Designing a minibinder against NosL

The target is the nitrous oxide reductase accessory protein NosL from Geomonas.

Target sequence: MFVAKFPGFAAEIRFGDGSSVHFDGAKDMFKYYLNLSRYAPGRKTADIGAVFVTDYYDLTKVNGLSAYYVMGSDVYGPMGRELIPFGSESKARDFRNDHRGTRIIRLRDVTPTLLNQLD

Starting binder sequence: SVEEVERALAEAIVADAETQLAIDKTKYMKRKYQAELAAGGGGNGALLKTLIAKSKKEIVELQELQAKIAIIIAALEVKLEEEIRKEEERQNQ

A model of the two together, with the target as the first chain:
């Protein structure tokens, strides 16, 4: 159910069988990714073939599992606070400075607790 | 109707987000050109100066557009309150 879509926030999880799930932002994508037992019963992390997010600056698909995310900025997604993705650390640092982001985080930093802070 | 105004407001909010994204992208590219020029330009100094000037002009134009969108959003928010009151009044007749 979508009332509005923001162009810089598209994310996708693509499974090995060719199916995919699309998200309005990295926040909801990671909630799904970290809780497959709830959102995709019968699927495991090993069944995921690719994860894509949109680099905010150049609007290209990038690998969502190796991207840099700015947290705590003044740029909001469709459902409020968001992780803003970049394909490089230098872009993330530039954005963090321009939009007063608090942290640059990676996949290893993403936890359910962190995601709930964005709600 | 309430639904018509809600749809218009959602569209304006999307336009605002698209405009902000364009501003942010253009600002980033300008800063990248400025950094490259400061590092010697790699033989492209005249081109970089042109791109910086075009970026500055585009940012101003986008910021002006965003200001217009903000006015539209504010007007739609007021209209939404009005349409809600009209709907409540009809239900009370």
């Amino acid at each position: 159910m979508f009332v509005a879509k923001f162009p810089g926030f598209a994310a996708e999880i693509r499974f090995g069988d060719g199916s995919s799930v699309h998200f309005d932002g990295a926040k909801d994508m990671f909630k799904y990714y970290l809780n497959l037992s709830r959102y995709a019963p019968g699927r495991k992390t090993a069944d995921i073939g690719a994860v894509f997010v949109t680099d905010y600056y150049d609007l290209t698909k990038v690998n969502g599992l190796s991207a840099y995310y700015v947290m705590g900025s003044d740029v909001y997604g469709p459902m409020g606070r968001e992780l803003i993705p970049f394909g490089s650390e230098s872009k993330a640092r530039d954005f963090r400075n321009d939009h007063r982001g608090t942290r640059i985080i990676r996949l290893r930093d993403v936890t359910p607790t962190l995601l709930n802070q964005l709600d | 109707s309430v639904e018509e105004v809600e749809r218009a407001l959602a569209e304006a909010i999307v336009a605002d987000a698209e405009t902000q994204l364009a501003i942010d992208k253009t600002k980033y590219m300008k800063r990248k050109y400025q950094a490259e020029l400061a590092a010697g330009g790699g033989g492209n100094g005249a081109l970089l100066k042109t791109l910086i000037a075009k970026s500055k002009k585009e940012i101003v134009e986008l910021q002006e557009l965003q200001a217009k969108i903000a006015i539209i959003i504010a007007a739609l928010e007021v209209k939404l309150e009005e349409e809600i009151r009209k709907e409540e009044e009809r239900q009370n007749q």

All structures and outcomes here are computed, and none has been measured.

What does glutamate in place of Ala17, in the binder's first helix, do? Computed binding goes down sharply against the starting design, which stays the incumbent, or best so far. Ala17 rests against target Phe6, and the mutant has no reliable placement on NosL. A charge probably suits that aromatic surface poorly.

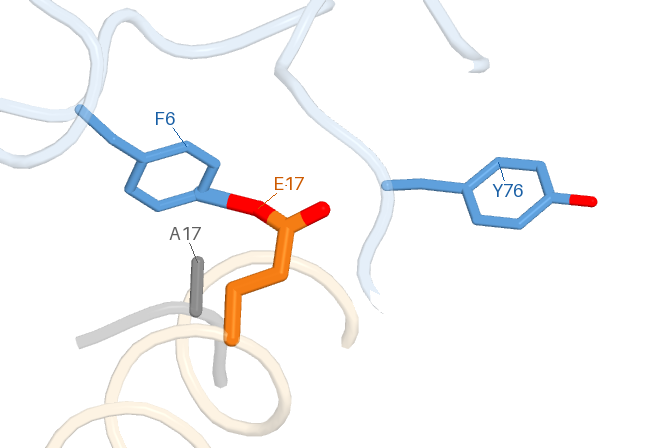
Glutamate at binder position 17 near target Phe6 and Tyr76, with the old side chain gray, the new one orange and target residues blue. Only one of the repeated predictions is pictured each time, with dashes for its possible hydrogen bonds; a bond that most other predictions lack is treated as absent in the text.

How does the binder fare with leucine in place of Val14, glutamine of Asp24, arginine of Lys27 and isoleucine of Tyr28? It ranks far lower, with no dependable docking. In the incumbent, Asp24 hydrogen-bonds to target Tyr56 and His99, while Tyr28 lies against target Tyr57, Lys91 and Asp94. Disturbing either could be costly, but no swap is isolated.

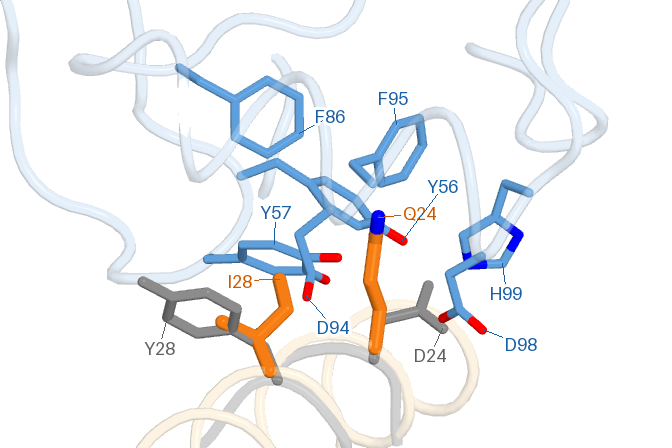
Gln24 and Ile28, overlaid on the earlier pose, near target Tyr56, Tyr57, Asp94 and His99.

What follows from leucine in place of Ala10, arginine of Ile13, isoleucine of Asp24 and lysine of Arg31? Computed binding falls steeply, and the placement is uncertain. Isoleucine cannot make Asp24's hydrogen bonds, and arginine brings charge where Ile13 meets target Phe6. Any of the four may contribute.

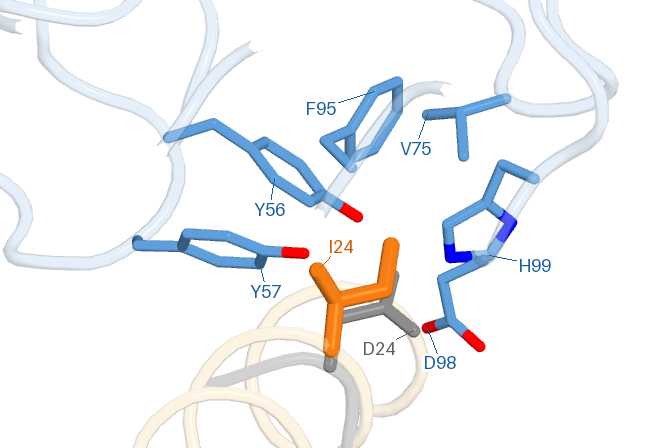
Ile24, overlaid on the earlier pose, near target Tyr56 and His99.

What about tryptophan in place of Lys25 and leucine of Lys27? The mutant ranks much lower and finds no convincing position. Lys25 lies against target Tyr57, and Lys27 grazes target Asp98. Removing two positive charges near an acidic patch may hurt, as may tryptophan's bulk.

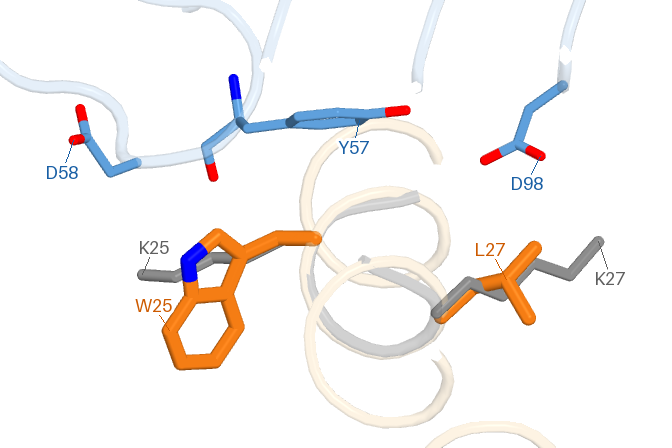
Trp25 and Leu27 with target Tyr57, Asp58 and Asp98.

Where do tyrosine in place of Glu18 and leucine of Arg31 lead? Computed binding goes far down, leaving no trustworthy complex. Glu18 touches target Pro7, while Arg31 hydrogen-bonds to target Tyr57 and forms salt bridges with Asp94 and Asp98. Leucine can make none of those bonds, a plausible but unisolated cause.

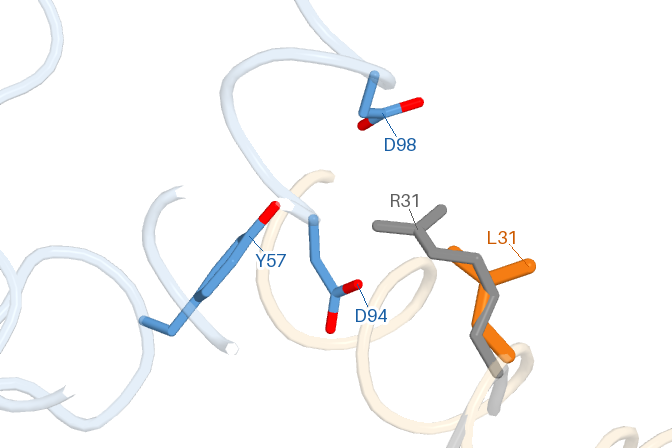
Leu31 with target Tyr57, Asp94 and Asp98.

How do valine in place of Leu21 and tryptophan of Asp24 compare with the incumbent? They rank far lower, without a reliable fit. Valine may be too short to cover target Tyr56 and Leu59 as Leu21 does, and tryptophan may crowd Asp24's polar site.

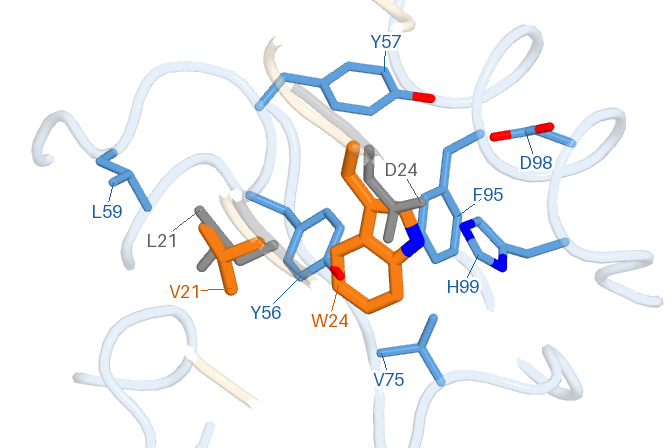
Trp24 and Val21, overlaid on the earlier pose, near target Tyr56, Leu59 and His99.

What comes of isoleucine in place of Val14, lysine of Glu18, methionine of Leu21 and glutamate of Arg31? Computed binding drops heavily, and the docking is unresolved. Two swaps stay hydrophobic and two reverse a charge. Glu31 would face target Asp94 and Asp98, so repulsion is one likely contributor.

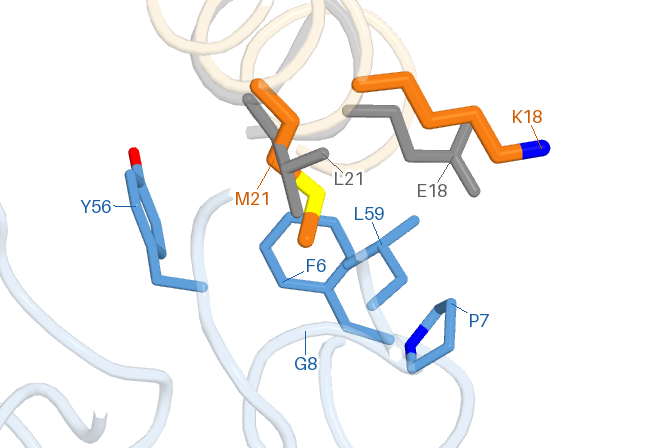
Met21 and Lys18 with target Phe6, Pro7, Tyr56 and Leu59.

What is the effect of glutamate in place of Gln20? This mutant ranks far lower and has no secure placement. Gln20 only brushes target Tyr56 and His99, so its contacts hardly explain the loss. Another negative charge close to the binder's Asp24 may be unfavorable.

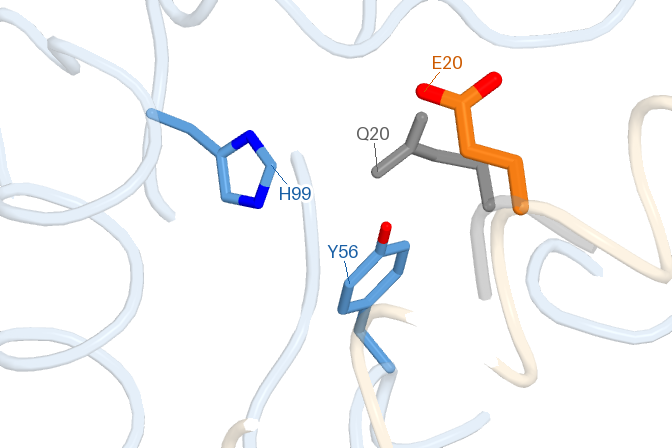
Glu20 with target Tyr56 and His99.

And isoleucine in place of Ala10, valine of Ile13, serine of Ala17 and alanine of Tyr28? Computed binding goes down a long way, with no credible pose. The swaps alter both residues touching target Phe6 and remove the ring lying against target Tyr57. Lost packing is a reasonable guess.

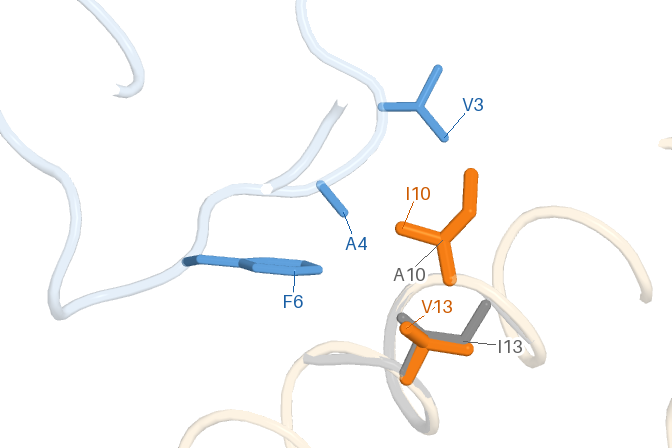
Val13 and Ile10, overlaid on the earlier pose, near target Val3, Ala4 and Phe6.

What does lysine in place of Arg31 do by itself? It ranks far lower, again without dependable docking. The positive charge remains, so charge alone appears insufficient. Arginine's broad guanidinium group can probably engage target Tyr57, Asp94 and Asp98 together in a way lysine's single amine cannot.

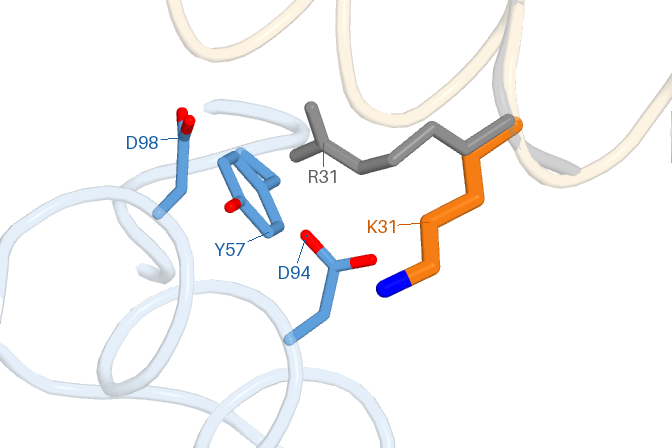
Lys31, overlaid on the earlier pose, near target Tyr57, Asp94 and Asp98.

How does glycine in place of Asp24 turn out? Computed binding falls sharply, and no reliable complex emerges. Glycine removes a negative charge near target Asp98, but also the side chain that bonds to target Tyr56 and His99. It may loosen the helix too.

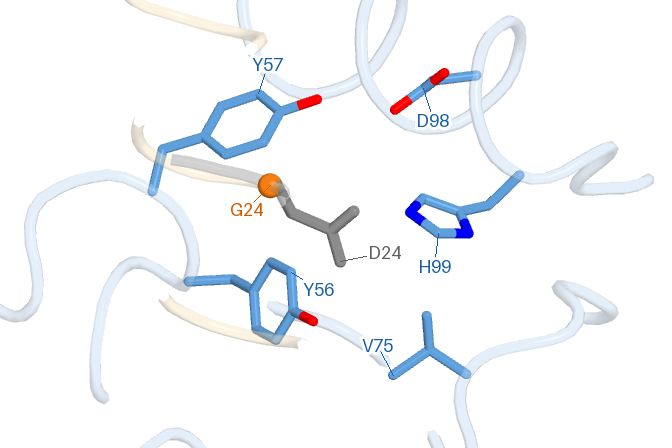
Gly24, overlaid on the earlier pose, near target Tyr56, Asp98 and His99.

What happens with threonine in place of both Ile13 and Val14? Computed binding goes up, and this mutant becomes the incumbent. Thr13 keeps the contact with target Phe6 and adds Ala4. Thr14 trades packing on Ala4 for a hydrogen bond to the target's Lys5 backbone, and binder Arg7 now meets target Phe2. Small side chains with a hydroxyl seem to suit this loop's exposed backbone, though the swaps share the credit.

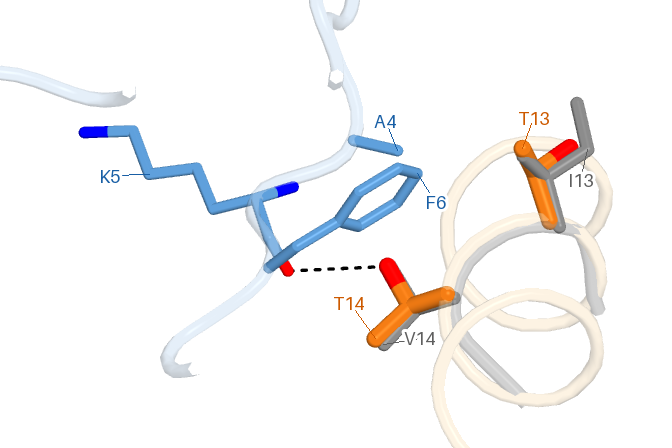
Thr13 and Thr14 with target Ala4, Lys5 and Phe6.

Where does histidine in place of Leu21 rank? It ranks higher and is carried forward. His21 retains leucine's contacts with target Tyr56 and Leu59, adds Phe6, and hydrogen-bonds to the Tyr56 backbone. Binder Lys25 gains a bond to the target's Tyr57 backbone and a salt bridge with Asp58. A ring that both packs and bonds apparently outweighs the loss of Thr13's contact with Phe6 and of the hydrogen bonds from Thr14 and Arg31.

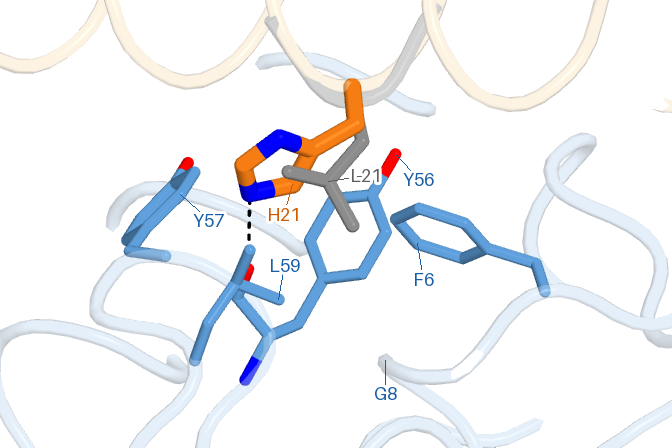
His21 with target Phe6, Tyr56, Tyr57 and Leu59.

What do proline in place of Leu9 and phenylalanine of His21 bring? Computed binding goes down. Phe21 still touches target Phe6 and Tyr56 but loses Leu59 and the backbone bond, and Lys25 loses both its new bonds. Pro9 and the binder's Glu77 and Leu80 pick up target Phe2, and Arg31 bonds to Tyr57 again. These gains evidently fall short, and proline may also strain the helix.

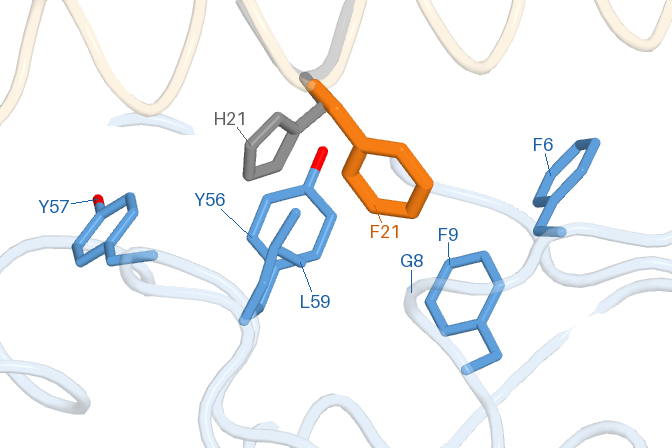
Phe21 with target Phe6, Tyr56 and Leu59.

How does a mutant do with alanine in place of Val5, methionine of Ala17, lysine of Glu58 and lysine of Ala70? It ranks higher and takes over as incumbent with all four swaps. Where alanine reaches only target Phe6, Met17 also reaches Phe9, Gly77 and Pro78. Binder Glu3 and Ala10 gain contacts with target Phe2 and Val3, respectively, and Thr14 recovers its backbone bond. The other swapped residues, including the two in the second helix, make no lasting target contact. Methionine filling a nonpolar patch is thus the likeliest explanation, though it is not tested alone.

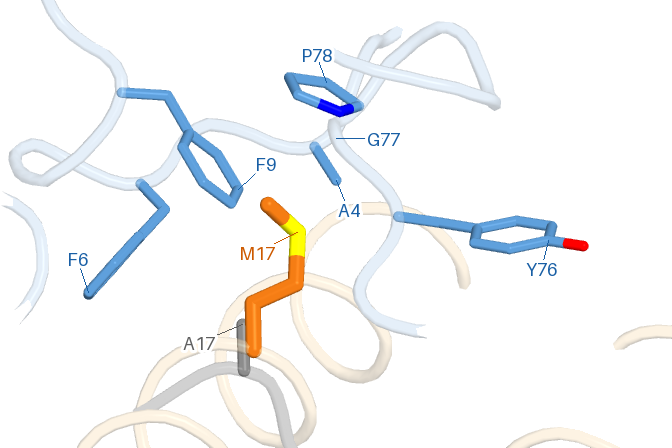
Met17 with target Phe6, Phe9, Gly77 and Pro78.

What results from valine in place of Glu6, early in the first helix? Computed binding goes down steeply. Glu6 only skims target Met1 and Phe2, and valine skims just Phe2. Farther along, binder Tyr28 loses target Lys91, and Asp24 is no longer close to target Asp98. These small shifts do not explain so large a drop.

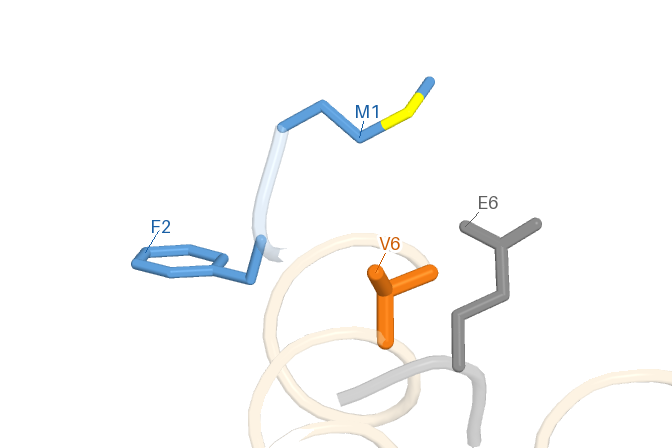
Val6 with target Met1 and Phe2.

How about proline in place of Arg7 and threonine of Arg31? The mutant ranks far lower. Pro7 still touches target Phe2, but Thr31 keeps none of arginine's bonds to target Tyr57, Asp94 and Asp98. Binder Glu3, Ala10 and Lys25 also lose interactions. This fits the earlier swaps at position 31, although proline may add damage by distorting the helix.

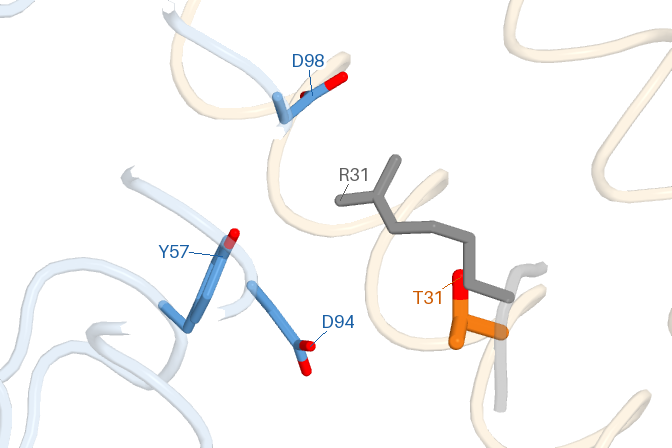
Thr31 with target Tyr57, Asp94 and Asp98.

What is the outcome of asparagine in place of Glu6, leucine of Glu18, tyrosine of His21 and threonine of Asp24? Computed binding goes down. Asn6 bonds to the target's Phe2 backbone, and Leu18 keeps glutamate's contact with Phe6. Tyr21 packs like histidine but moves its backbone bond from target Tyr56 to Tyr57. Thr24 keeps the bond to target His99 and adds packing on Tyr57 and Phe95, but drops the bond to Tyr56. Despite other new contacts, binder Lys25 loses its salt bridge and Tyr28 leaves target Lys91 and Asp94, which may tip the balance.

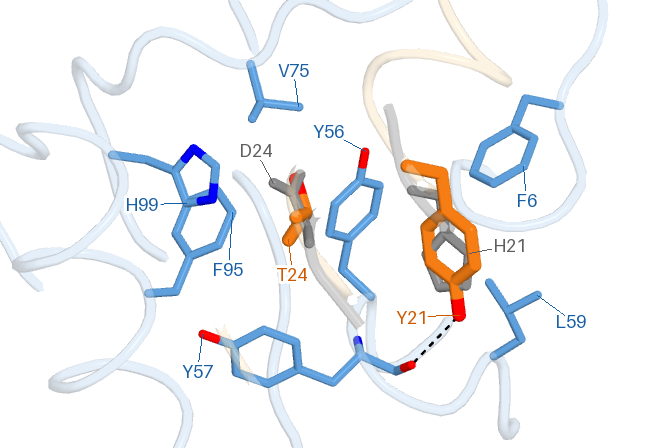
Thr24 and Tyr21 with target Tyr56, Tyr57, Phe95 and His99.

What happens with leucine in place of Ala10 and tyrosine of Thr14? The mutant ranks much lower. Leu10 keeps target Phe2 but loses Val3, while Tyr14 exchanges the Lys5 backbone bond for packing on Phe2 and Phe6. Binder Glu3, Arg7 and Thr13 lose contacts too, suggesting that the added bulk pushes the helix away from the target's loop.

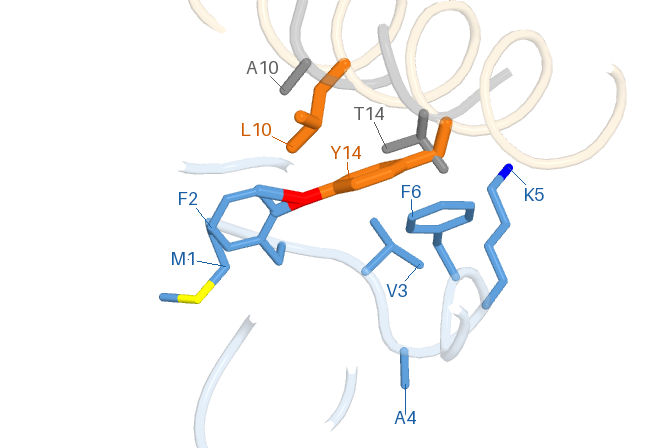
Tyr14 and Leu10 with target Phe2, Val3, Lys5 and Phe6.

The best design overall ranks far higher than the start and has a confidently predicted interface. It carries Ala5, Thr13, Thr14, Met17, His21, Lys58 and Lys70.

Final binder sequence: SVEEAERALAEATTADMETQHAIDKTKYMKRKYQAELAAGGGGNGALLKTLIAKSKKKIVELQELQAKIKIIIAALEVKLEEEIRKEEERQNQ

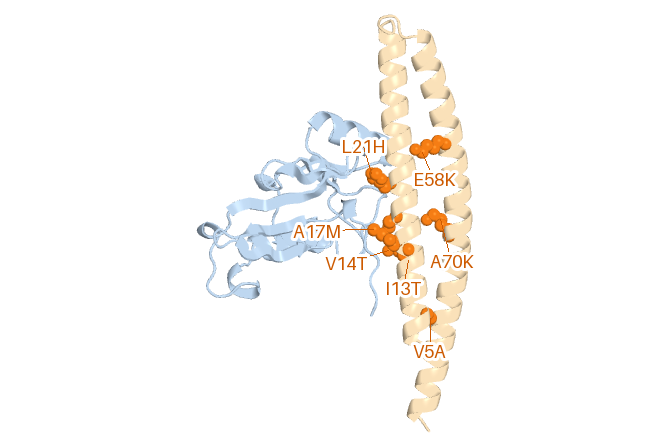
The final complex, with the target pale blue, the binder pale orange and side chains that differ from the start as orange spheres.

The predictions favor a binder whose first helix carries the interface. Along the target's loop from Phe2 to Phe6, they favor compact residues: alanine at binder position 10 and threonines at 13 and 14. Position 17 suits a flexible hydrophobic chain reaching target Phe6, Phe9 and Pro78, and position 21 suits histidine, which both packs and bonds to the Tyr56 backbone. Farther along, they favor keeping binder Asp24 against target Tyr56 and His99, Lys25 beside Asp58, Tyr28 on Tyr57, and Arg31 between Asp94 and Asp98.

The single swaps argue against glutamate at binder positions 17 or 20, valine at 6, glycine at 24 and even lysine at 31. Less certainly, since they come with other swaps, the predictions disfavor bulk at 10 and 14 and prolines in the first helix.